Scientist: The target is GTP cyclohydrolase from Bacteroidota, possibly just one domain of it: MAFIFPKTLEECFKQIDGFWHDSIKVKVKQWTEDEFSGKAHHGFGMWLRNNWQLWGGSRLSKYFNNLGIFHPDDMSGIILDSYHRYLTGKEIKLEEQINFYQEYWRNANEQNKKK

The starting nanobody, numbered sequentially along its chain, is: QVQLVESGGGLVQAGGSLRLSCAVSGRTLSSLDMGWFRQAPGKEREFVAGILKLIDLEYVADSAKGRFTISRDNAKNSVYLQMDSLKPEDTALYYCAARLSDFPRNPEDPNYYDYWGQGTQVTVSS

Predicted complex (target, then binder):
């Protein structure tokens, strides 16, 4: 099939829905959001980072950059957490997710500037 | 490229236990989805248990729930099927199957897998 990168978070959901068989989604719904993100981070999360070019040069990486998210691990983390919320009918709360990662990096940068 | 060798089958009384092993060579388990299938005479190959590497999911078919457990040992590059509370209906040739974990798909479909072992016989007597 033609390789069309998703450009937004909602396009990510549509493509991920096409990746996994419905029986697997039923099992994933039984996990908490943290369980899914943790189990997926090194495997499916890495697949997303590589195949959607979250390391840079894609419309999707630019979408996240414009929201203030620059690390590909954070981008895939937002995608995974948001997808689980989407599957389970919960509110995405994207602004809260963005604020969390921005505060994390702000604190990390402050610590690096100290002696 | 990938070779799979099953072992641990045999004859066991109903209610007993067996542990099947699948030794994998050619690639590490870390890159593979794994499945156990079984086939009784005159029946189609049936999914028993599987590992989806991309989301770290290990699970068993409904018919085996509560009785069978799938596990792996990365150091030995091996996958196991622990079978407890065995029934005569579990009598079958048990196969190990593998596929590179490069895209999410349906692991319960035998056509998903590229590599198959020759099988190990499990016979459960009453």
């Amino acid at each position: 099939m033609a390789f069309i990168f998703p450009k937004t978070l909602e396009e990510c959901f549509k493509q991920i829905d096409g990746f996994w068989h419905d029986s697997i989604k039923v099992k994933v719904k039984q996990w908490t959001e943290d369980e899914f993100s943790g189990k997926a981070h090194h495997g499916f999360g890495m697949w997303l980072r590589n195949n959607w070019q979250l390391w840079g040069g894609s419309r999707l990486s630019k979408y996240f950059n414009n929201l203030g998210i620059f690390h590909p691990d954070d981008m895939s983390g937002i995608i995974l957490d948001s997808y689980h919320r989407y599957l389970t009918g919960k509110e995405i709360k994207l602004e809260e997710q963005i604020n969390f990662y921005q505060e994390y990096w702000r604190n990390a940068n402050e610590q690096n500037k100290k002696k | 490229q990938v070779q799979l060798v099953e072992s641990g089958g045999g004859l066991v009384q109903a209610g007993g236990s067996l542990r099947l092993s699948c030794a994998v060579s050619g690639r590490t388990l870390s890159s593979l989805d794994m499945g156990w299938f079984r086939q009784a005479p005159g029946k189609e190959r049936e999914f028993v248990a599987g590992i989806l590497k991309l989301i770290d999911l290990e699970y068993v078919a409904d018919s085996a729930k509560g009785r069978f457990t799938i596990s792996r040992d990365n150091a030995k590059n091996s996958v196991y099927l622990q079978m407890d509370s065995l029934k005569p209906e579990d009598t079958a040739l048990y196969y190990c199957a593998a596929r590179l974990s490069d895209f999410p798909r349906n692991p319960e479909d035998p056509n998903y897998y590229d590599y198959w072992g020759q099988g190990t016989q499990v016979t459960v007597s009453s």

Colleague: Every structure and binding effect here is computed, not measured.

Scientist: Does K53W+L57Y+R105K+N106D reduce the nanobody's affinity for the target?

Colleague: No, it is predicted to raise it, so this mutant becomes the baseline. In CDR2, W53 rests against the target's G43, where lysine had no steady contact. Y57 keeps the target's K27 and W31 but gives up I24. In CDR3, K105's backbone hydrogen-bonds to the target's H21, which D106 lets go. Glycine leaves room for a large ring, which may help, but no substitution can take sole credit.

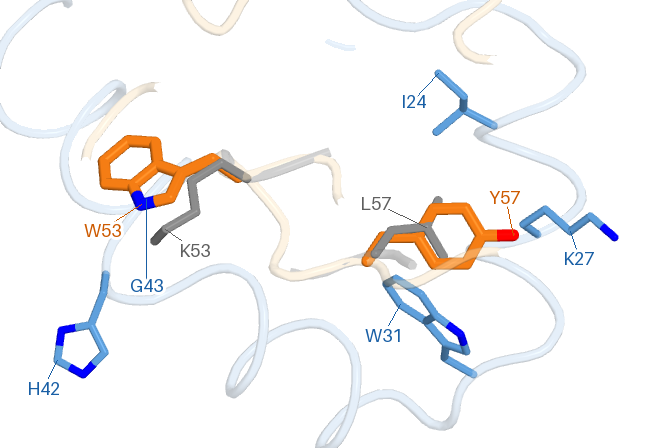
Close-up of L57Y and K53W with target I24, K27, W31 and G43, old side chains in gray, new ones in orange and target residues in blue. Throughout, dashed lines are the polar contacts of just the one model drawn; a bond that most other predictions lack is treated as absent in the text.

Scientist: I'm worried L52F+L54D+Y57L+K105R might wreck binding. Should I be?

Colleague: Yes, binding is predicted to worsen. F52 loses leucine's contact with the target's I24. D54 keeps the backbone hydrogen bond to the target's F44 but leaves W20 and G43, and a charge probably suits that aromatic patch poorly. L57 and R105 both reach the target's I24, and R105 adds a backbone bond to F19, apparently without compensating.

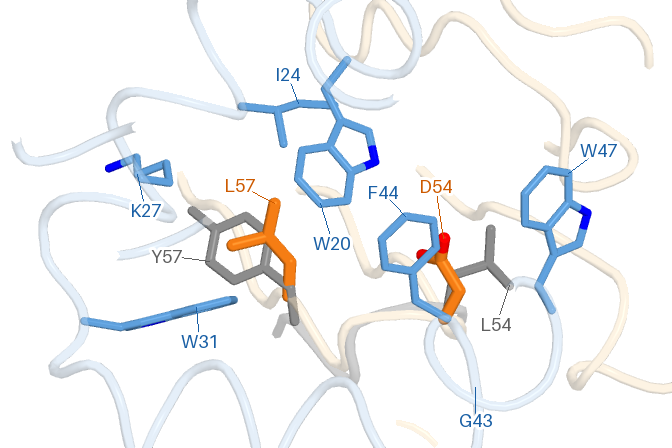
Close-up of L54D and Y57L with target W20, I24, K27, W31, G43 and F44.

Scientist: Could you tell me whether Y113M tends to improve or spoil binding?

Colleague: It tends to spoil it in the predictions. Neither side chain at this CDR3 position steadily touches the target. The binder's L54 slips off the target's W20 while D106 meets H21, so the effect may be indirect, through loop shape.

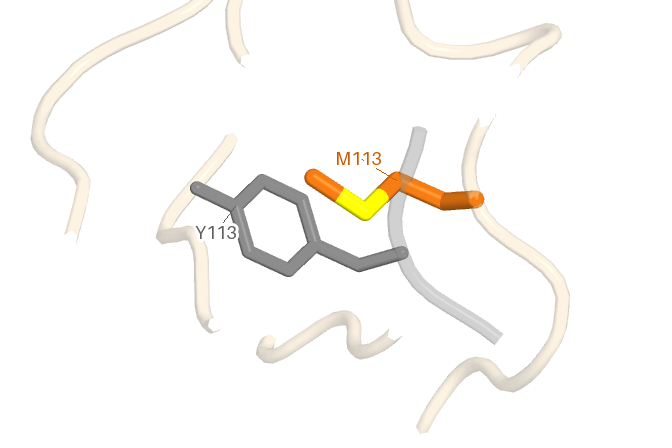
Close-up of Y113M, with no target residue near enough to draw.

Scientist: Does D56S lower affinity?

Colleague: No, predicted affinity stays about the same, and the baseline keeps D56. Both residues lie against the target's K39 and hydrogen-bond to it through their own backbone. Serine adds a bond to that lysine's backbone, to no clear benefit. A negative charge seems dispensable here.

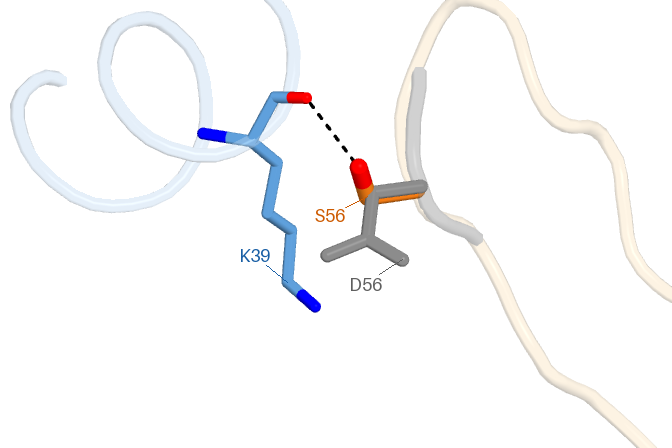
Close-up of D56S with target K39.

Scientist: Should I worry about L54H+Y57I+F103W+P104Y?

Colleague: Yes, binding is predicted to be far worse. The mutant has no reliable placement on the target, so its contacts are unknown. In the baseline, L54 and F103 share the target's W20 and F44, and Y57 covers K27 and W31. Larger rings at 54, 103 and 104 may crowd the aromatic patch.

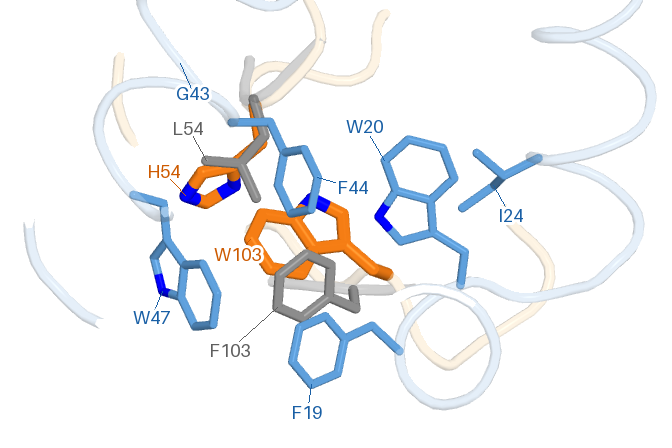
Close-up of F103W and L54H with target F19, W20, F44 and W47.

Scientist: Does W53Q+L54A+D56G+Y57A tend to help or harm binding?

Colleague: It is predicted to harm it greatly, again with no trustworthy bound arrangement. These CDR2 side chains all shrink, where the originals met the target's G43, W20, F44, K39, K27 and W31. Presumably too little nonpolar surface remains, and glycine may loosen the loop.

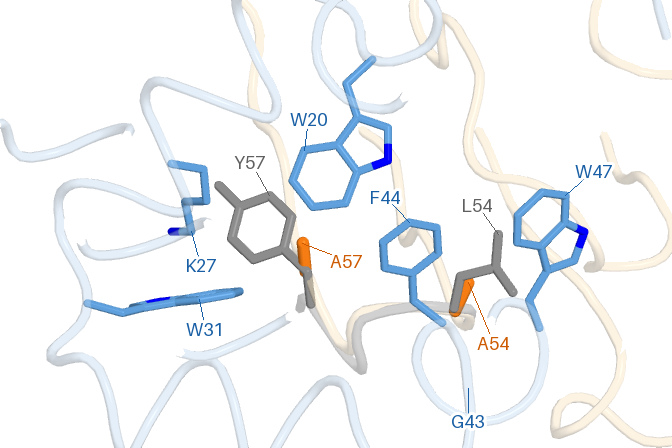
Close-up of L54A and Y57A with target W20, K27, W31, G43 and F44.

Scientist: Does Y57L+D102Q+P104A+P107V reduce affinity?

Colleague: Yes, the predictions say it does. L57 regains the target's I24, and A104 nestles against W20 and I24 with a backbone bond to H21. But V107 only grazes the target's I24, Q102 has no steady partner, and D56 loses its bond to K39. Removing the prolines may make CDR3 floppier, offsetting the new contacts.

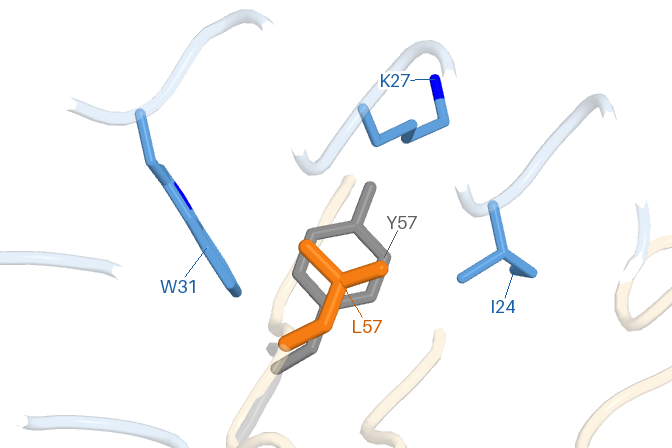
Close-up of Y57L with target I24, K27 and W31.

Scientist: I'm concerned that L54V might damage binding. Should I be?

Colleague: Yes, weaker binding is expected. Valine keeps the target's G43 and F44, including the backbone bond, but no longer reaches W20. Since this substitution comes alone, it suggests that leucine's extra length matters for filling the space beside that tryptophan.

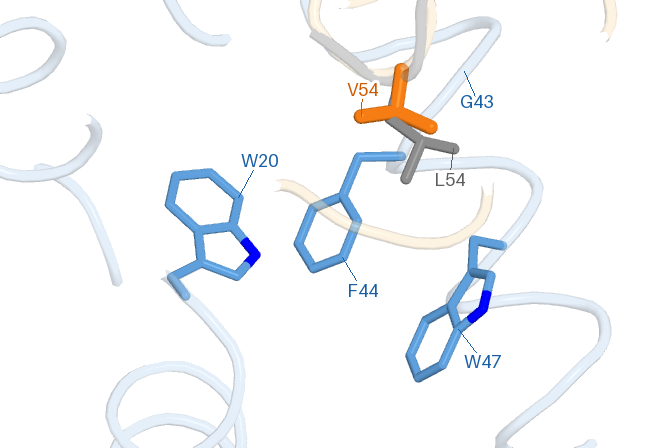
Close-up of L54V with target W20, G43, F44 and W47.

Scientist: I'd like to know whether Y112D improves or spoils binding.

Colleague: It is predicted to improve it, and D112 joins the baseline. Neither residue at this CDR3 position makes steady contact with the target, so the contacts don't explain the gain.

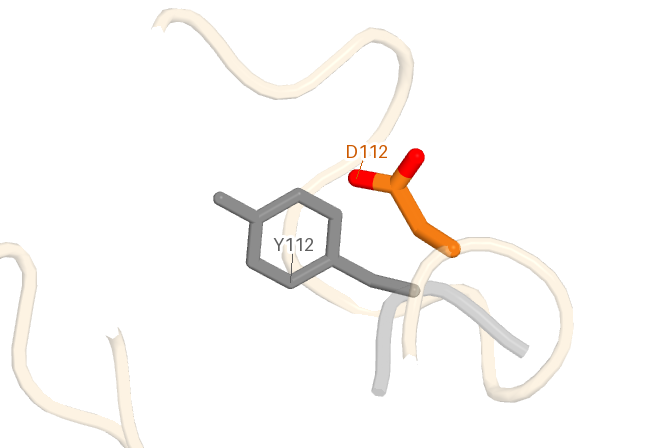
Close-up of Y112D, with no target residue near enough to draw.

Scientist: Does P104H+D106M weaken affinity?

Colleague: Yes, predicted affinity falls sharply. H104 trades proline's contact with the target's W20 for F19, hydrogen-bonding to its backbone. M106 spreads over the target's H21, S23 and I24, where aspartate only brushed H21. Meanwhile, the binder's P107 loses H21 and I24, and L54 loses G43. The new contacts seem to displace more useful ones.

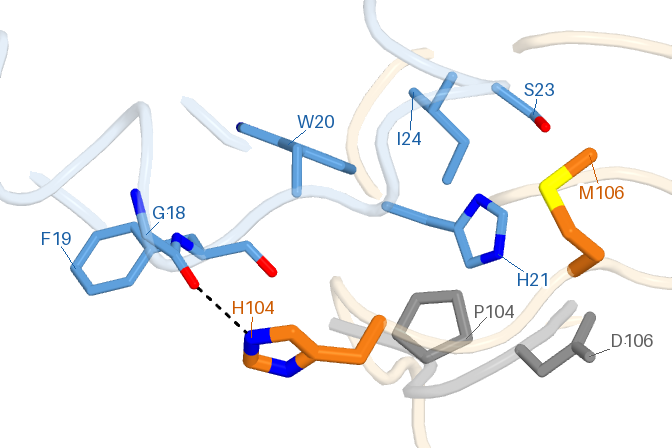
Close-up of P104H and D106M with target F19, W20, H21, S23 and I24.

Scientist: Is W53L+Y57L+K105R+D106N a cause for worry?

Colleague: Yes, binding is predicted to decline. L53 loses the target's G43, L57 retains K27 and W31, R105 makes only glancing contact, and N106 settles against H21. The binder's D56 swaps its backbone bond to K39 for a salt bridge, but both L54 and F103 come off the target's W20. That lost nonpolar contact may be the larger effect.

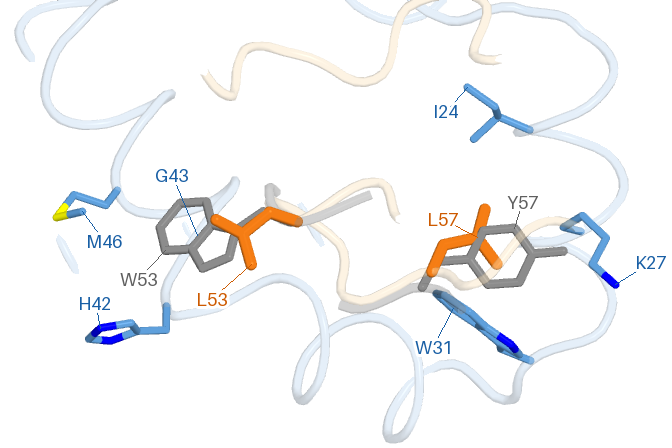
Close-up of Y57L and W53L with target I24, K27, W31 and G43.

Scientist: Would L29I+D56N tend to improve or spoil binding?

Colleague: It tends to improve it in the predictions, and both substitutions enter the baseline. Position 29, in CDR1, has no steady target contact before or after. N56 holds the target's K39 just as aspartate did. The visible gain is elsewhere, as the binder's D102 now touches and hydrogen-bonds to the target's W47. Which substitution is responsible is unclear.

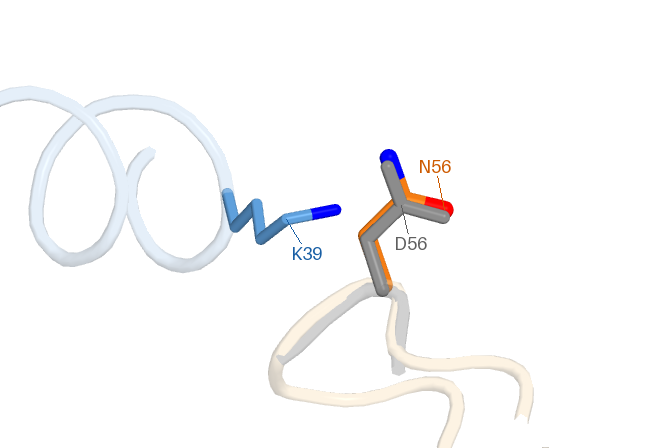
Close-up of D56N with target K39.

Scientist: Does L54I+F103M+K105L+P107G reduce affinity?

Colleague: Yes, a large drop is predicted, and no dependable binding mode emerges. The mutant reshapes L54 and removes the F103 ring, both of which sat against the target's W20 and F44. It also replaces P107, which covered the target's H21 and I24, and the lightly engaged K105. Staying hydrophobic at 54 and 103 may not be enough, though the causes can't be separated.

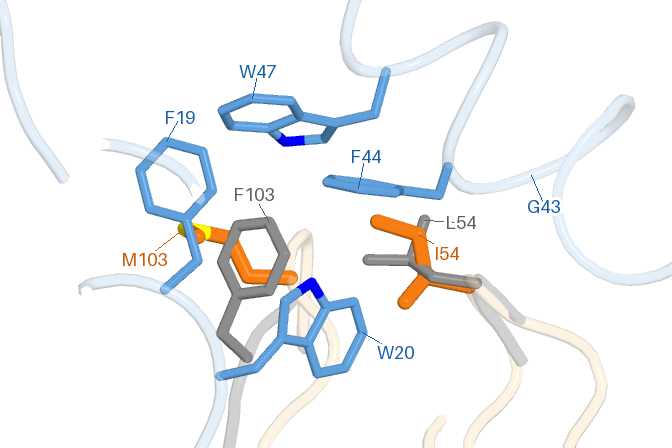
Close-up of F103M and L54I, laid onto the baseline's pose, with target F19, W20, G43, F44 and W47.

Scientist: I'm worried W53L+Y57L+D106N+E108G might hurt binding. Should I be?

Colleague: Yes, it is expected to worsen. L53 again loses the target's G43, while L57 adds I24 and N106 leans on H21. Position 108 has no steady contact either way, and D102 no longer rests against the target's W47. This fits a preference for aromatics at 53 and 57, although neither is changed alone.

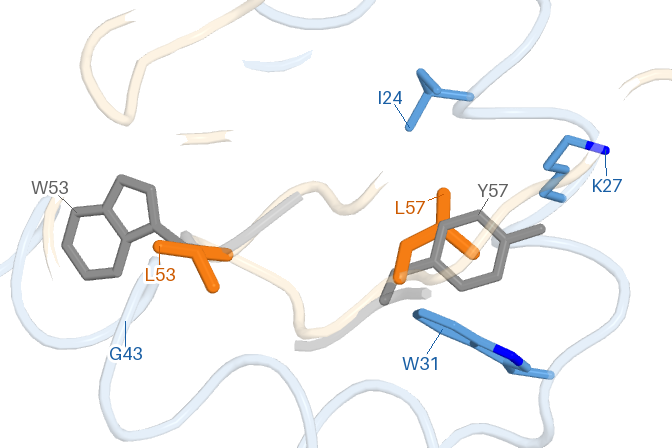
Close-up of Y57L and W53L with target I24, K27, W31 and G43.

Scientist: Could you say whether F103I improves or spoils binding?

Colleague: It is predicted to spoil it badly. Phenylalanine spans the target's F19, W20, F44 and W47, whereas isoleucine keeps only F19 and W47. The flat ring probably fills this aromatic pocket in a way a shorter, branched side chain cannot.

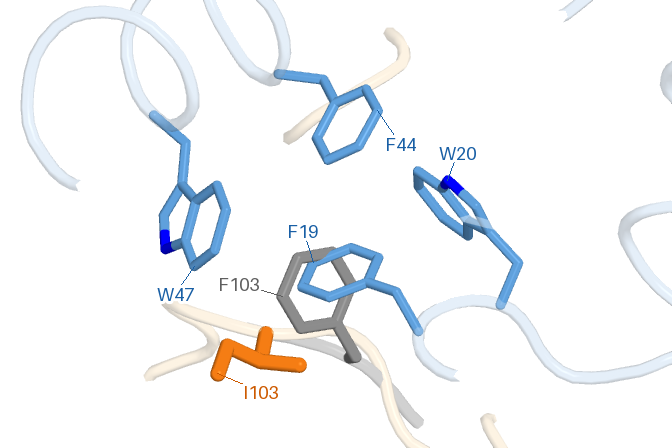
Close-up of F103I with target F19, W20, F44 and W47.

Scientist: Does I55V+D102Y+F103W+P104L lower affinity?

Colleague: Yes, computed affinity is far lower. V55 keeps the target's W20 and W31, but Y102 loses the hydrogen bond to W47. W103 misses the target's W20 and F44, and L104 exchanges W20 for a backbone bond to F19. The binder's L52 and L54 lose contacts too, despite a new salt bridge from E108 to the target's K27. The bulkier CDR3 may be prying the interface apart.

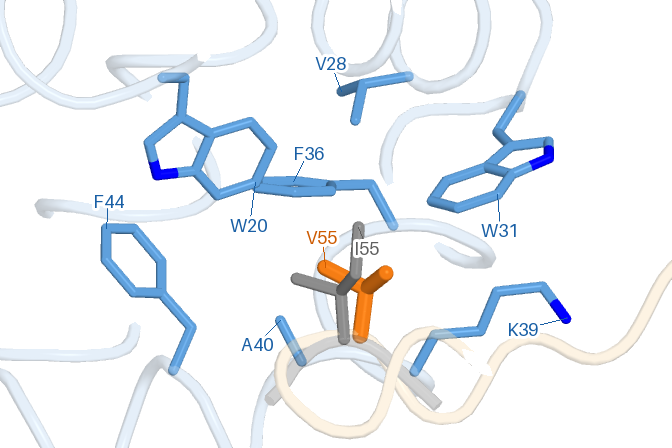
Close-up of I55V with target W20, W31, K39 and F44.

Scientist: Which design comes out best overall?

Colleague: The one carrying L29I+K53W+D56N+L57Y+R105K+N106D+Y112D, which has a confidently modelled interface and is predicted to bind far better than the start: QVQLVESGGGLVQAGGSLRLSCAVSGRTISSLDMGWFRQAPGKEREFVAGILWLINYEYVADSAKGRFTISRDNAKNSVYLQMDSLKPEDTALYYCAARLSDFPKDPEDPNDYDYWGQGTQVTVSS

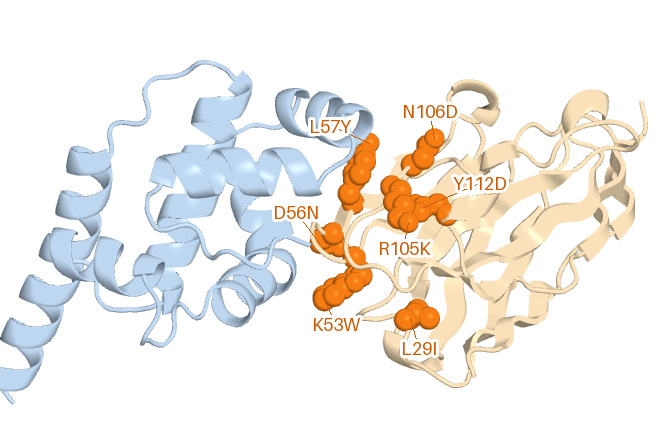
The whole final complex, with the target pale blue, the binder pale orange and side chains that differ from the start as orange spheres.

Scientist: So what does this target want from a binder?

Colleague: The predictions favor a close nonpolar fit to its aromatic patch of F19, W20, F44 and W47. The clearest preferences are phenylalanine at binder position 103 and leucine at 54, with its backbone bonded to the target's F44.

Around them, the favored design puts W53 over the target's G43, Y57 against K27 and W31, L52 on I24, and I55 on W20 and W31. In CDR3, D102 bonds to the target's W47, and prolines at 104 and 107 cover W20, H21 and I24. Evidence for these comes only from combined substitutions. Binder position 56 accepts small polar residues beside the target's K39 and needs no charge. Away from the interface, aspartate is favored over tyrosine at 112, and tyrosine over methionine at 113.

The predictions argue against shortening or charging 54, resizing 103, stripping CDR2 of its large side chains and replacing the CDR3 prolines. Extra hydrogen bonds or salt bridges don't appear to make up for a poorer fit against the target's W20 and F44.